# Sequence variants of a minibinder against a polyketide cyclase

The target was a polyketide cyclase from Roseobacteraceae.

Target sequence: MSFLDIELSARAKAQASIVISAPRDAVWALIADPETWPNWNRGVEWVGAVGPMAVGTKFEWRAGGMTIRSTVQVCDAPSVIGWAGWTPLISARQIWLLSAEGTHTRVETVEAFRGAYATLLPGHARRTIKSALEQGCSI

Starting binder sequence: QTEEELYAALLAIVRINAEYYIENHYPDASEEEREAILEKYRAELDEWLETLPPEVTTYEAVLGEARGAALESSFGGQEGTKESGQKKYGVQ

Here is the predicted structure of the unmutated complex.
């Protein structure tokens, strides 16, 4: 059982798929390099120093008024990257899957919440995660 | 639900999330180190609560804000005025 299999089966999850008019390497360069996020993701205020992106790489970043501590859980360039994130009230895991479709890139993402919130309100959490991922993927 | 009851409920969640973090990063942490991590999370909760709109006063509303902030951190403001306002991370 892999990390990816376990996270995809989480009770409170959302997923989305979007096609971006750019080559896979270009899309990968944005998603798999957290230090670029403030430049194109307006919700991200800052990202701390990030070492080479690999499984186990840790980084801190701030978005939505919260400092988030993340650890890379899977990184198979240029196809798969995922990380866990921890805040005081929410912990979550997010996985991104990139596949080439001609000159375009299909981006599939899953975000799964873990913790008391997900347990207490699983149906609501699923709908909210799905909405947010679909909105975010409309880049 | 009183302010005191709300805060106590949020602290219970903070303890749960701190334990998840410790299990993943510091499984051998001493009791002193675990207490330090919990206090750091509590301080961050207090700072974050100060940023919330004053009408956010119930358990469900605060947790909704936290979930929205976490999801926005993954996709935040790319659509700026288009989707970040009233559609607020909710179900379509």
């Amino acid at each position: 059982m892999s990390f990816l299999d376990i996270e995809l089966s989480a009770r409170a999850k959302a997923q989305a798929s979007i096609v971006i008019s750019a080559p896979r390497d270009a899309v990968w360069a944005l998603i798999a390099d957290p230090e670029t996020w403030p430049n194109w993701n307006r919700g991200v205020e800052w990202v701390g120093a990030v070492g080479p992106m690999a499984v186990g790489t840790k980084f801190e970043w701030r978005a939505g008024g919260m400092t988030i501590r993340s650890t890379v859980q899977v990184c198979d360039a240029p196809s798969v990257i995922g990380w866990a994130g921890w805040t005081p009230l929410i912990s979550a895991r997010q996985i991104w899957l990139l596949s080439a479709e001609g000159t375009h890139t299909r981006v599939e993402t899953v975000e799964a919440f873990r913790g008391a919130y997900a347990t207490l309100l699983p149906g609501h959490a699923r709908r909210t995660i799905k909405s947010a991922l679909e909105q975010g993927c409309s880049i | 639900q009183t302010e005191e009851e709300l805060y106590a409920a949020l602290l219970a969640i903070v303890r749960i999330n701190a334990e998840y973090y410790i299990e993943n990063h510091y499984p051998d942490a001493s009791e002193e180190e675990r207490e330090a991590i919990l206090e750091k999370y509590r301080a961050e909760l207090d700072e974050w609560l100060e940023t919330l709109p004053p009408e956010v006063t119930t358990y469900e509303a605060v947790l909704g804000e936290a979930r929205g902030a976490a999801l926005e951190s993954s996709f935040g403001g790319q659509e700026g005025t288009k989707e970040s306002g009233q559609k607020k991370y909710g179900v379509q």

All structures and statements about binding here are computational predictions, and none was tested by experiment.

## E47L

Replacing E47 in helix 2 of the binder with leucine made no appreciable difference to predicted binding. Neither the starting design nor this candidate could be placed reliably on the target, so there were no contacts from which to judge the exchange of an acidic side chain for a hydrophobic one. The starting design remained the baseline.

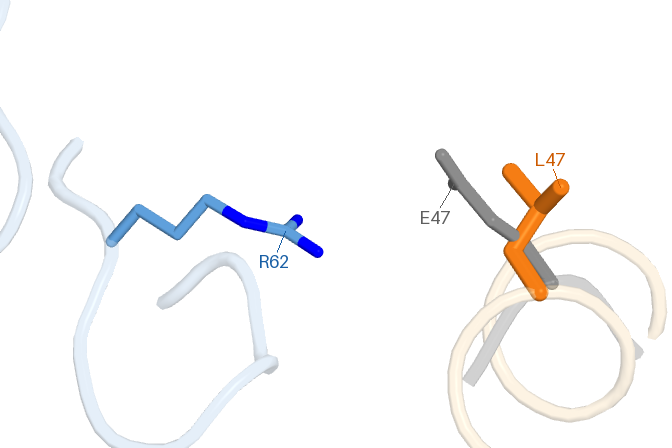
The E47L change beside target R62, with the old side chain in gray, the new one in orange and target residues in blue. In every panel, a dashed line is a polar contact in that particular model; the text follows the consensus of the predictions, so the two can differ.

## V91N

V91N, in a loop at the binder's C-terminal end, also left expected binding about where it was. The binding mode was as uncertain with the polar asparagine as with valine, and the change was not kept.

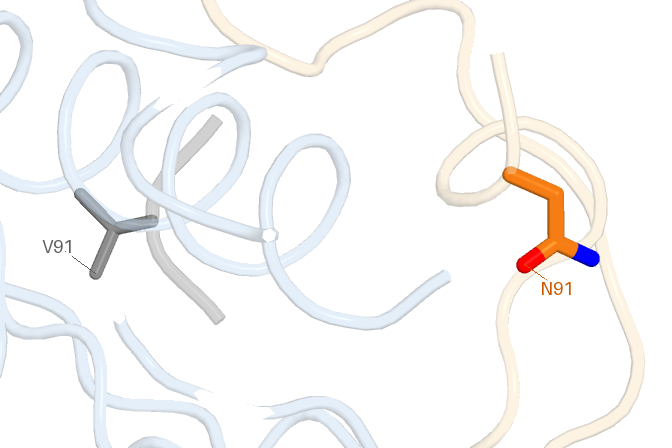
The V91N change, with the old binder laid onto the new pose and no target residue near enough to be drawn.

## G85L

G85L, in helix 3, produced a large predicted gain. Whereas the glycine version had no well-defined position on the target, binder L85 settled against target I20, A22, A26, V27 and L30.

These residues form a nonpolar patch to which glycine can offer no side chain. Leucine probably anchored the end of the helix by covering the patch, and its greater helix propensity may also have helped. This candidate became the baseline.

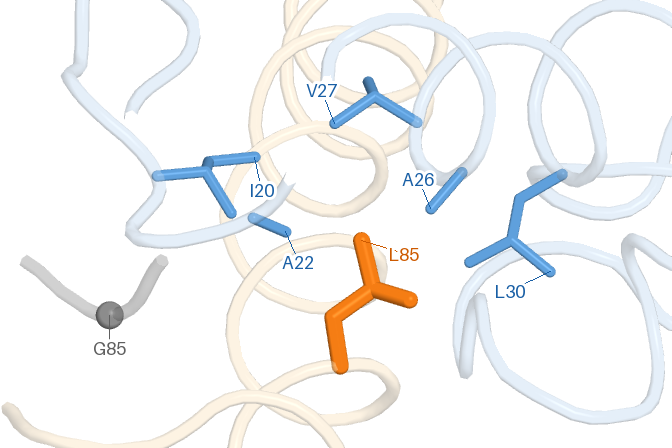
The G85L change among target I20, A22, A26, V27 and L30, with the old binder laid onto the new pose.

## A66I

The candidate carrying A66I, earlier in helix 3, was expected to be a much weaker binder. Binder A66 had rested against target I90. Isoleucine reached target L89 and Y117 as well, but the binder shifted as a whole. Binder L10 lost target L89, binder W48 lost its hydrogen bond to the backbone of target G64, and binder L71 moved from target F113 to A132, while binder R67 picked up target T128.

The bulkier, β-branched side chain apparently did not fit the space that alanine occupied, so its added contacts came at the expense of the wider interface. Alanine was retained.

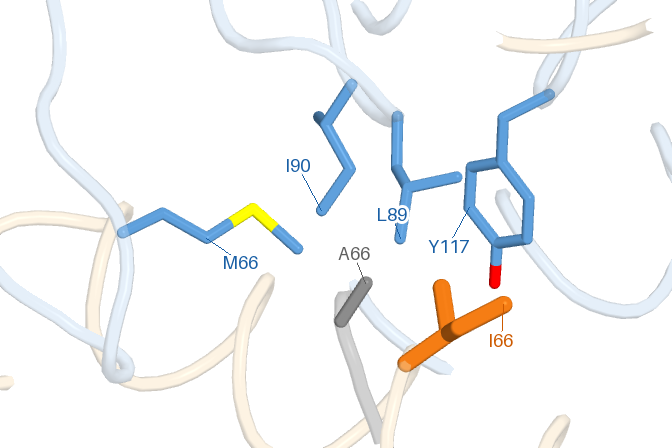
The A66I change with target M66, L89, I90 and Y117.

## V14L

Predicted binding was essentially unchanged by V14L in helix 1. Valine and leucine both lay against target P88, and the only addition elsewhere was a contact between binder A66 and target L89. Either aliphatic side chain seemed adequate for the proline ring, and the baseline kept V14.

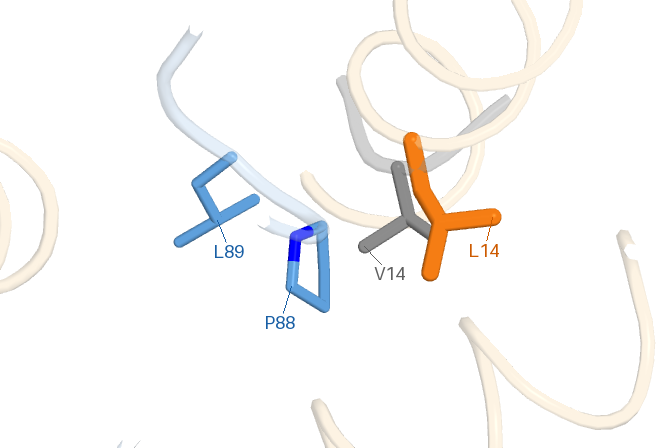
The V14L change beside target P88 and L89.

## E44Y

A large predicted loss followed from E44Y in helix 2. Binder E44 had formed a salt bridge with target R69, and with tyrosine in its place the binder no longer had a dependable binding mode. Removal of the negative charge opposite the arginine is a plausible cause, although the bulk of the ring could also have contributed. The change was discarded.

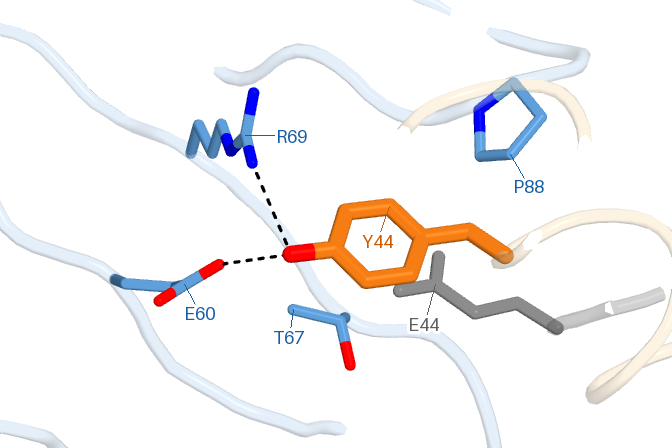
The E44Y change with target E60, T67, R69 and P88.

## V14M, E47Q and W48H

Combining V14M in helix 1 with E47Q and W48H in helix 2 gave a candidate expected to bind about as well as the baseline. Binder M14 preserved the contact with target P88. Binder E47 had formed a salt bridge with target R62, which the neutral glutamine only grazed. Binder W48 had lain against target G65, M66 and L89 and hydrogen-bonded to the backbone of G64, whereas the smaller histidine retained only M66. Target L89 also lost binder L10 and gained binder V62.

The result suggested that the R62 salt bridge and some of the tryptophan's contacts were dispensable, though compensation among the changes could not be excluded. None was carried forward.

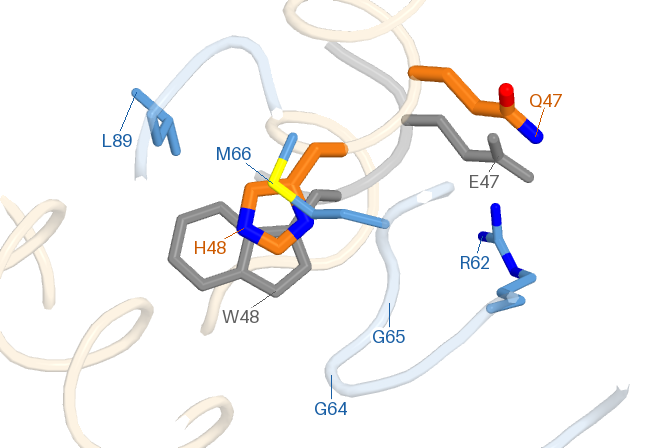
The W48H and E47Q changes with target R62, G64, G65, M66 and L89.

## Y41W

With Y41W in helix 2, the candidate was expected to be a stronger binder. Tyrosine and tryptophan touched the same target residues, R69, T87 and P88, so new partners did not account for the difference. The larger indole ring may have covered the proline and the neighbouring arginine side chain more fully. W41 joined L85 in the baseline.

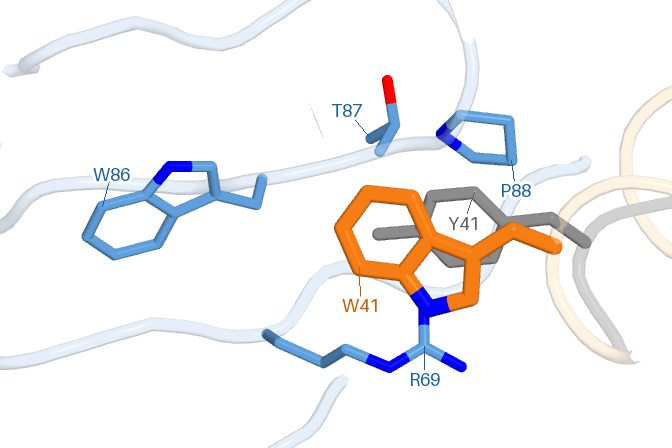
The Y41W change with target R69, W86, T87 and P88.

## G80V

G80V, in helix 3, led to a predicted loss. Binder G80 had made only glancing contact with target W40. Valine pressed against target W40 and N41, and binder T81 gained a contact with W40, but the binder moved on the target.

As with A66I, a β-branched replacement for a small residue appeared to displace a closely fitting helix. The baseline kept its glycine.

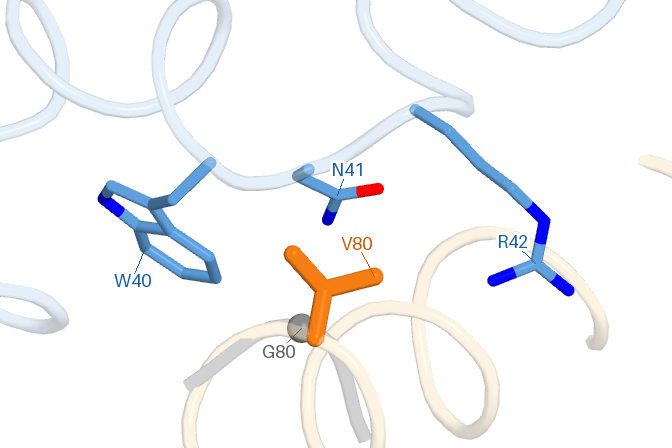
The G80V change beside target W40, N41 and R42.

## E44D, L45R and G77S

Together, E44D and L45R in helix 2 and G77S in helix 3 caused a large predicted loss. In the baseline, binder E44 paired with target R69, binder L45 lay against target L89, and binder G77 sat just within reach of target W40, N41 and W96. The candidate could not be positioned with any certainty.

Each change offered a possible explanation. Aspartate keeps the charge of glutamate but has a shorter reach, arginine brings a charge to a hydrophobic contact, and serine adds a side chain where there may be little room. Their effects were not separated, and all were dropped.

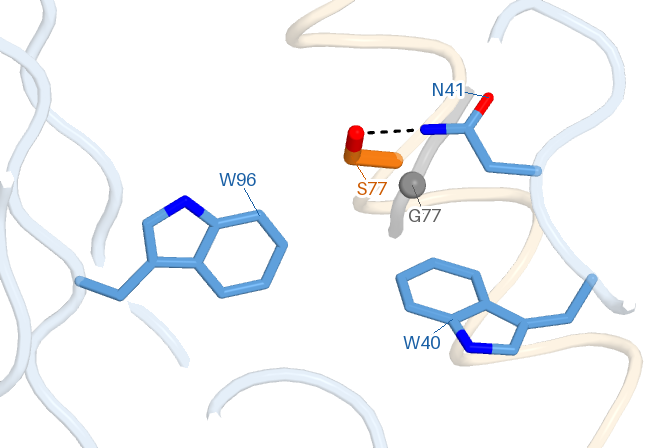
The G77S change with target W40, N41 and W96.

## S73A

S73A, in helix 3, was neutral for predicted binding. The binder's hydrogen bond to target N41 came from the backbone at this position and persisted with alanine, which probably explains why the serine hydroxyl could be spared. The baseline was left as it stood.

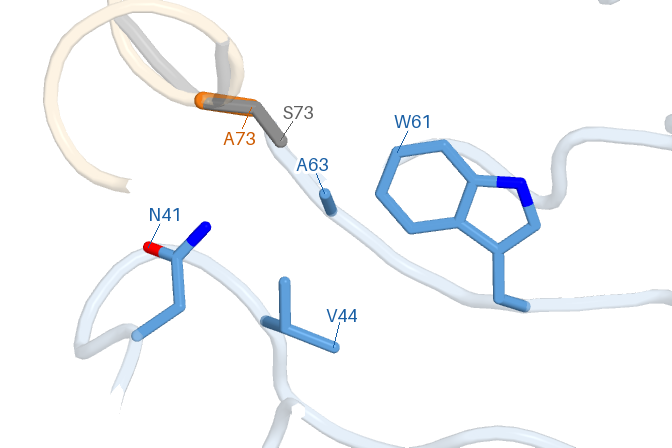
The S73A change with target N41, V44, W61 and A63.

## N24Y

Neither a gain nor a loss was predicted for N24Y in helix 1. Binder N24 had only brushed target W86, while tyrosine lay against that ring and formed a hydrogen bond to target Q73. The added contacts did not explain the flat result, although a surface hydrogen bond often contributes little because it replaces one with water. N24 was retained.

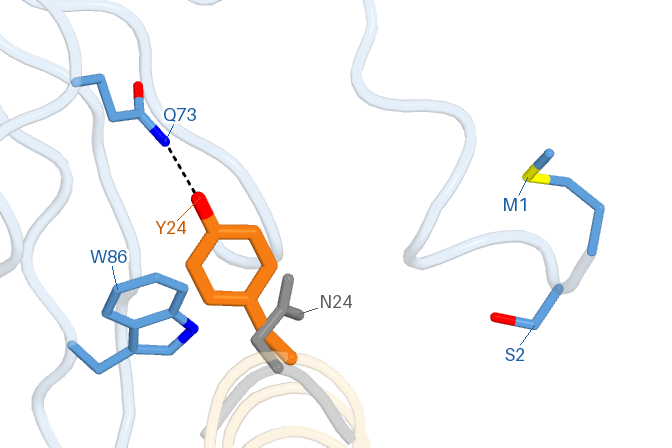
The N24Y change with target M1, S2, Q73 and W86.

## L71I

The L71I candidate, altered in helix 3, was expected to bind much like the baseline. Binder L71 had touched target A14, E111 and F113, and isoleucine kept A14 and F113. The hydrophobic partners were thus preserved, and the contact with the glutamate seemed to matter little. The change was not adopted.

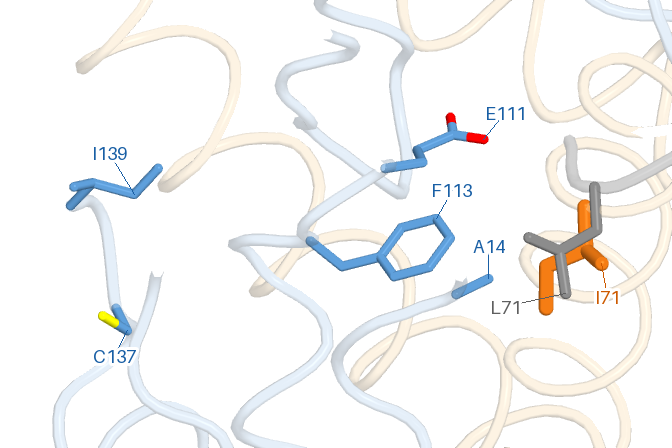
The L71I change with target A14, E111, F113, C137 and I139.

## R67K

Exchanging one basic residue for another in helix 3, R67K, had little effect on predicted binding. Binder R67 had leaned on target F113, and lysine contacted target I90 and Y117 in addition. Neither formed a salt bridge, so the position probably worked through the long aliphatic stem that both side chains possess. Arginine stayed in the baseline.

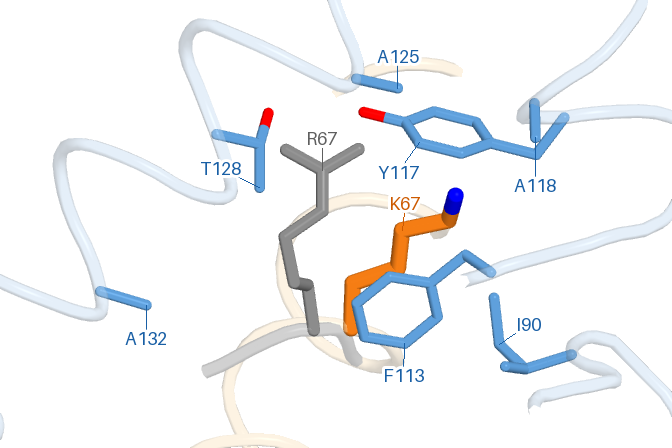
The R67K change with nearby target residues, including I90, F113 and Y117.

## Y21M

A weaker binder was expected from Y21M in helix 1. Methionine still reached both of the tyrosine's partners, target R69 and W86, while the salt bridge between binder E47 and target R62 disappeared.

That bridge had been lost without evident cost in the candidate containing E47Q, making it a doubtful explanation. More plausibly, a flat aromatic ring suited the arginine and tryptophan better than a flexible thioether did. Y21 was kept.

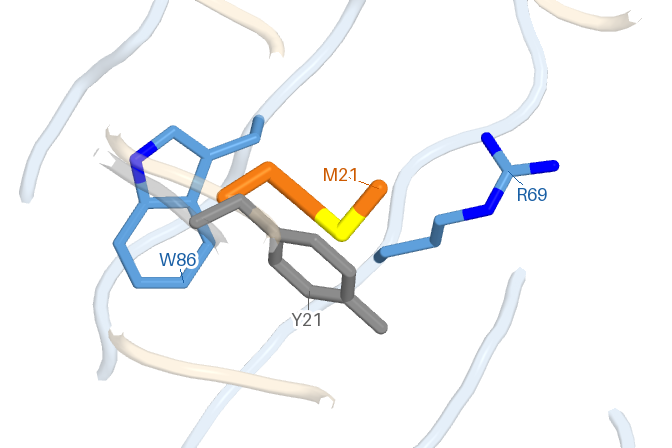
The Y21M change beside target R69 and W86.

## Y20D

Y20D, at the adjacent position in helix 1, brought a predicted gain. Binder Y20 had simply rested against target W86. Aspartate instead formed a hydrogen bond with W86 and a salt bridge with target R114, and binder A66 gained a contact with target L89.

A carboxylate can both accept a hydrogen bond from an indole NH and pair with a guanidinium group, so this site appeared to reward polar complementarity more than aromatic bulk. D20 was carried forward with W41 and L85.

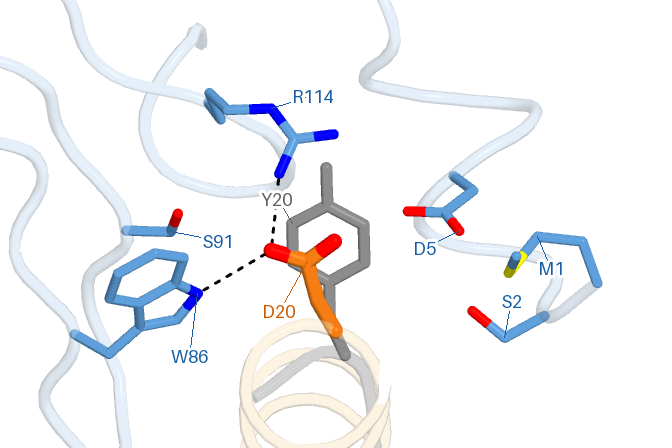
The Y20D change with nearby target residues, including W86, S91 and R114.

## T81L

On its own, T81L in helix 3 left predicted binding about level with the baseline. Binder T81 had contacted target I20 and W40, and leucine extended this to L30 and I31. Binder Q86 also came against target S21 and hydrogen-bonded to its backbone. Leucine was chemically suited to these nonpolar surroundings, and the contacts did not reveal why no advantage followed. The baseline was unchanged.

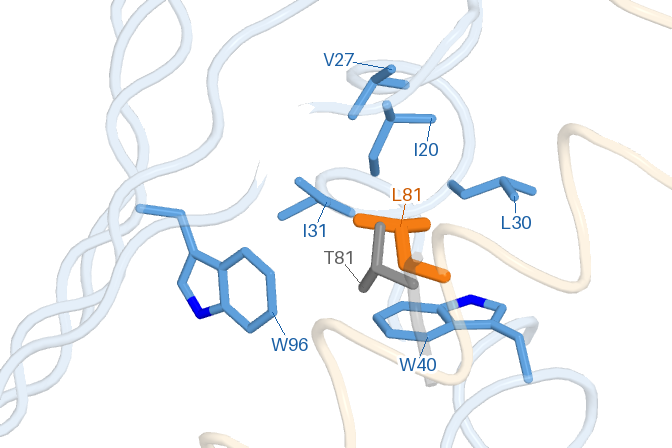
The T81L change among target I20, V27, L30, I31, W40 and W96.

## H25N, T81L and S84F

The candidate combining H25N in helix 1 with T81L and S84F in helix 3 was expected to be a stronger binder. Binder N25 reproduced the histidine's contacts with target K58 and W86 and its hydrogen bond to target T71. Binder L81 again added target L30 and I31 to I20 and W40. Binder S84 had touched only target W40, whereas phenylalanine spanned L30, N39 and W40. Elsewhere, binder N17 gained a hydrogen bond to the backbone of target T87, and binder S73 met target G43.

One reading is that F84, L81 and L85 together formed a continuous hydrophobic face around target L30. T81L had been insufficient alone, but neither of the other changes was tested separately, so the predicted gain could be assigned only to the set. All three entered the baseline.

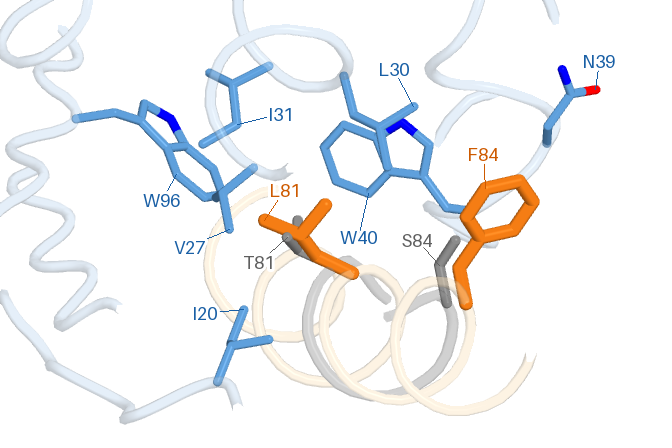
The T81L and S84F changes with nearby target residues, including I20, L30, I31, N39 and W40.

## Y21D

Y21D, in helix 1, resulted in a predicted loss. Binder Y21 had lain against target R69 and W86. Aspartate kept the W86 contact and formed a salt bridge with R69, which also gained a contact and a hydrogen bond from binder Y26. However, binder E44 switched its salt bridge from target R69 to R62, and binder N17 lost its hydrogen bond to the backbone of target T87.

The new acid therefore seemed to compete for an arginine that already had a partner. Taken with Y21M, the result also pointed to a preference for the aromatic ring at this position. The change was not kept.

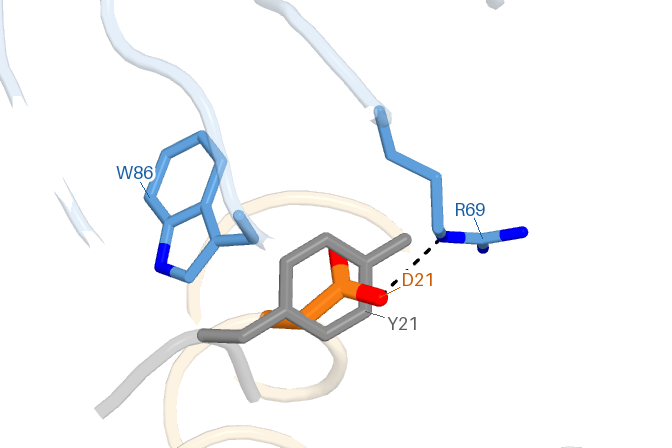
The Y21D change beside target R69 and W86.

## Final design and interface preferences

The best design was the candidate that added H25N, T81L and S84F to G85L, Y41W and Y20D. It was expected to be a much stronger binder than the starting design, and its interface was predicted with confidence.

Final binder sequence: QTEEELYAALLAIVRINAEDYIENNYPDASEEEREAILEKWRAELDEWLETLPPEVTTYEAVLGEARGAALESSFGGQEGLKEFLQKKYGVQ

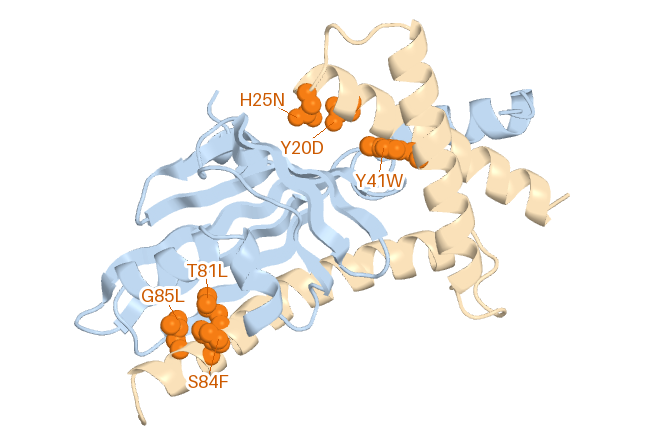
The whole final complex, with the target in pale blue, the binder in pale orange and the side chains that differ from the start as orange spheres.

The predictions favored large hydrophobic side chains where the end of helix 3 met the target surface around I20, V27, L30 and W40. Binder L85 had the clearest individual support, with L81 and F84 beside it and Y89 reaching target A22, P23 and A26. Earlier in the helix, binder R67, A70 and L71 gathered around target F113, and conservative replacements at 67 and 71 were tolerated. Binder F75 lay along target A14 to A16, binder S74 hydrogen-bonded to target Q94 and E111, and binder Q78 to target A16 and T109, although these positions were never varied.

Helices 1 and 2 engaged target R69 and the stretch from W86 to L89. Here the predictions favored aromatic binder residues, tyrosine at 21 and tryptophan at 41, together with acids that each had their own partner: D20 for target R114 and E44 for target R69. Binder L10, I13, V14, L45 and W48 gave nonpolar cover to target P88 and L89, while binder N17 hydrogen-bonded to the backbone of that segment and binder N25 to target T71.

The predictions disfavored replacing binder Y21 with methionine or aspartate, replacing E44 with tyrosine, and combining E44D, L45R and G77S. They also favored keeping binder positions 66 and 80 small, since β-branched side chains there added local contacts but shifted the binder and weakened its predicted binding.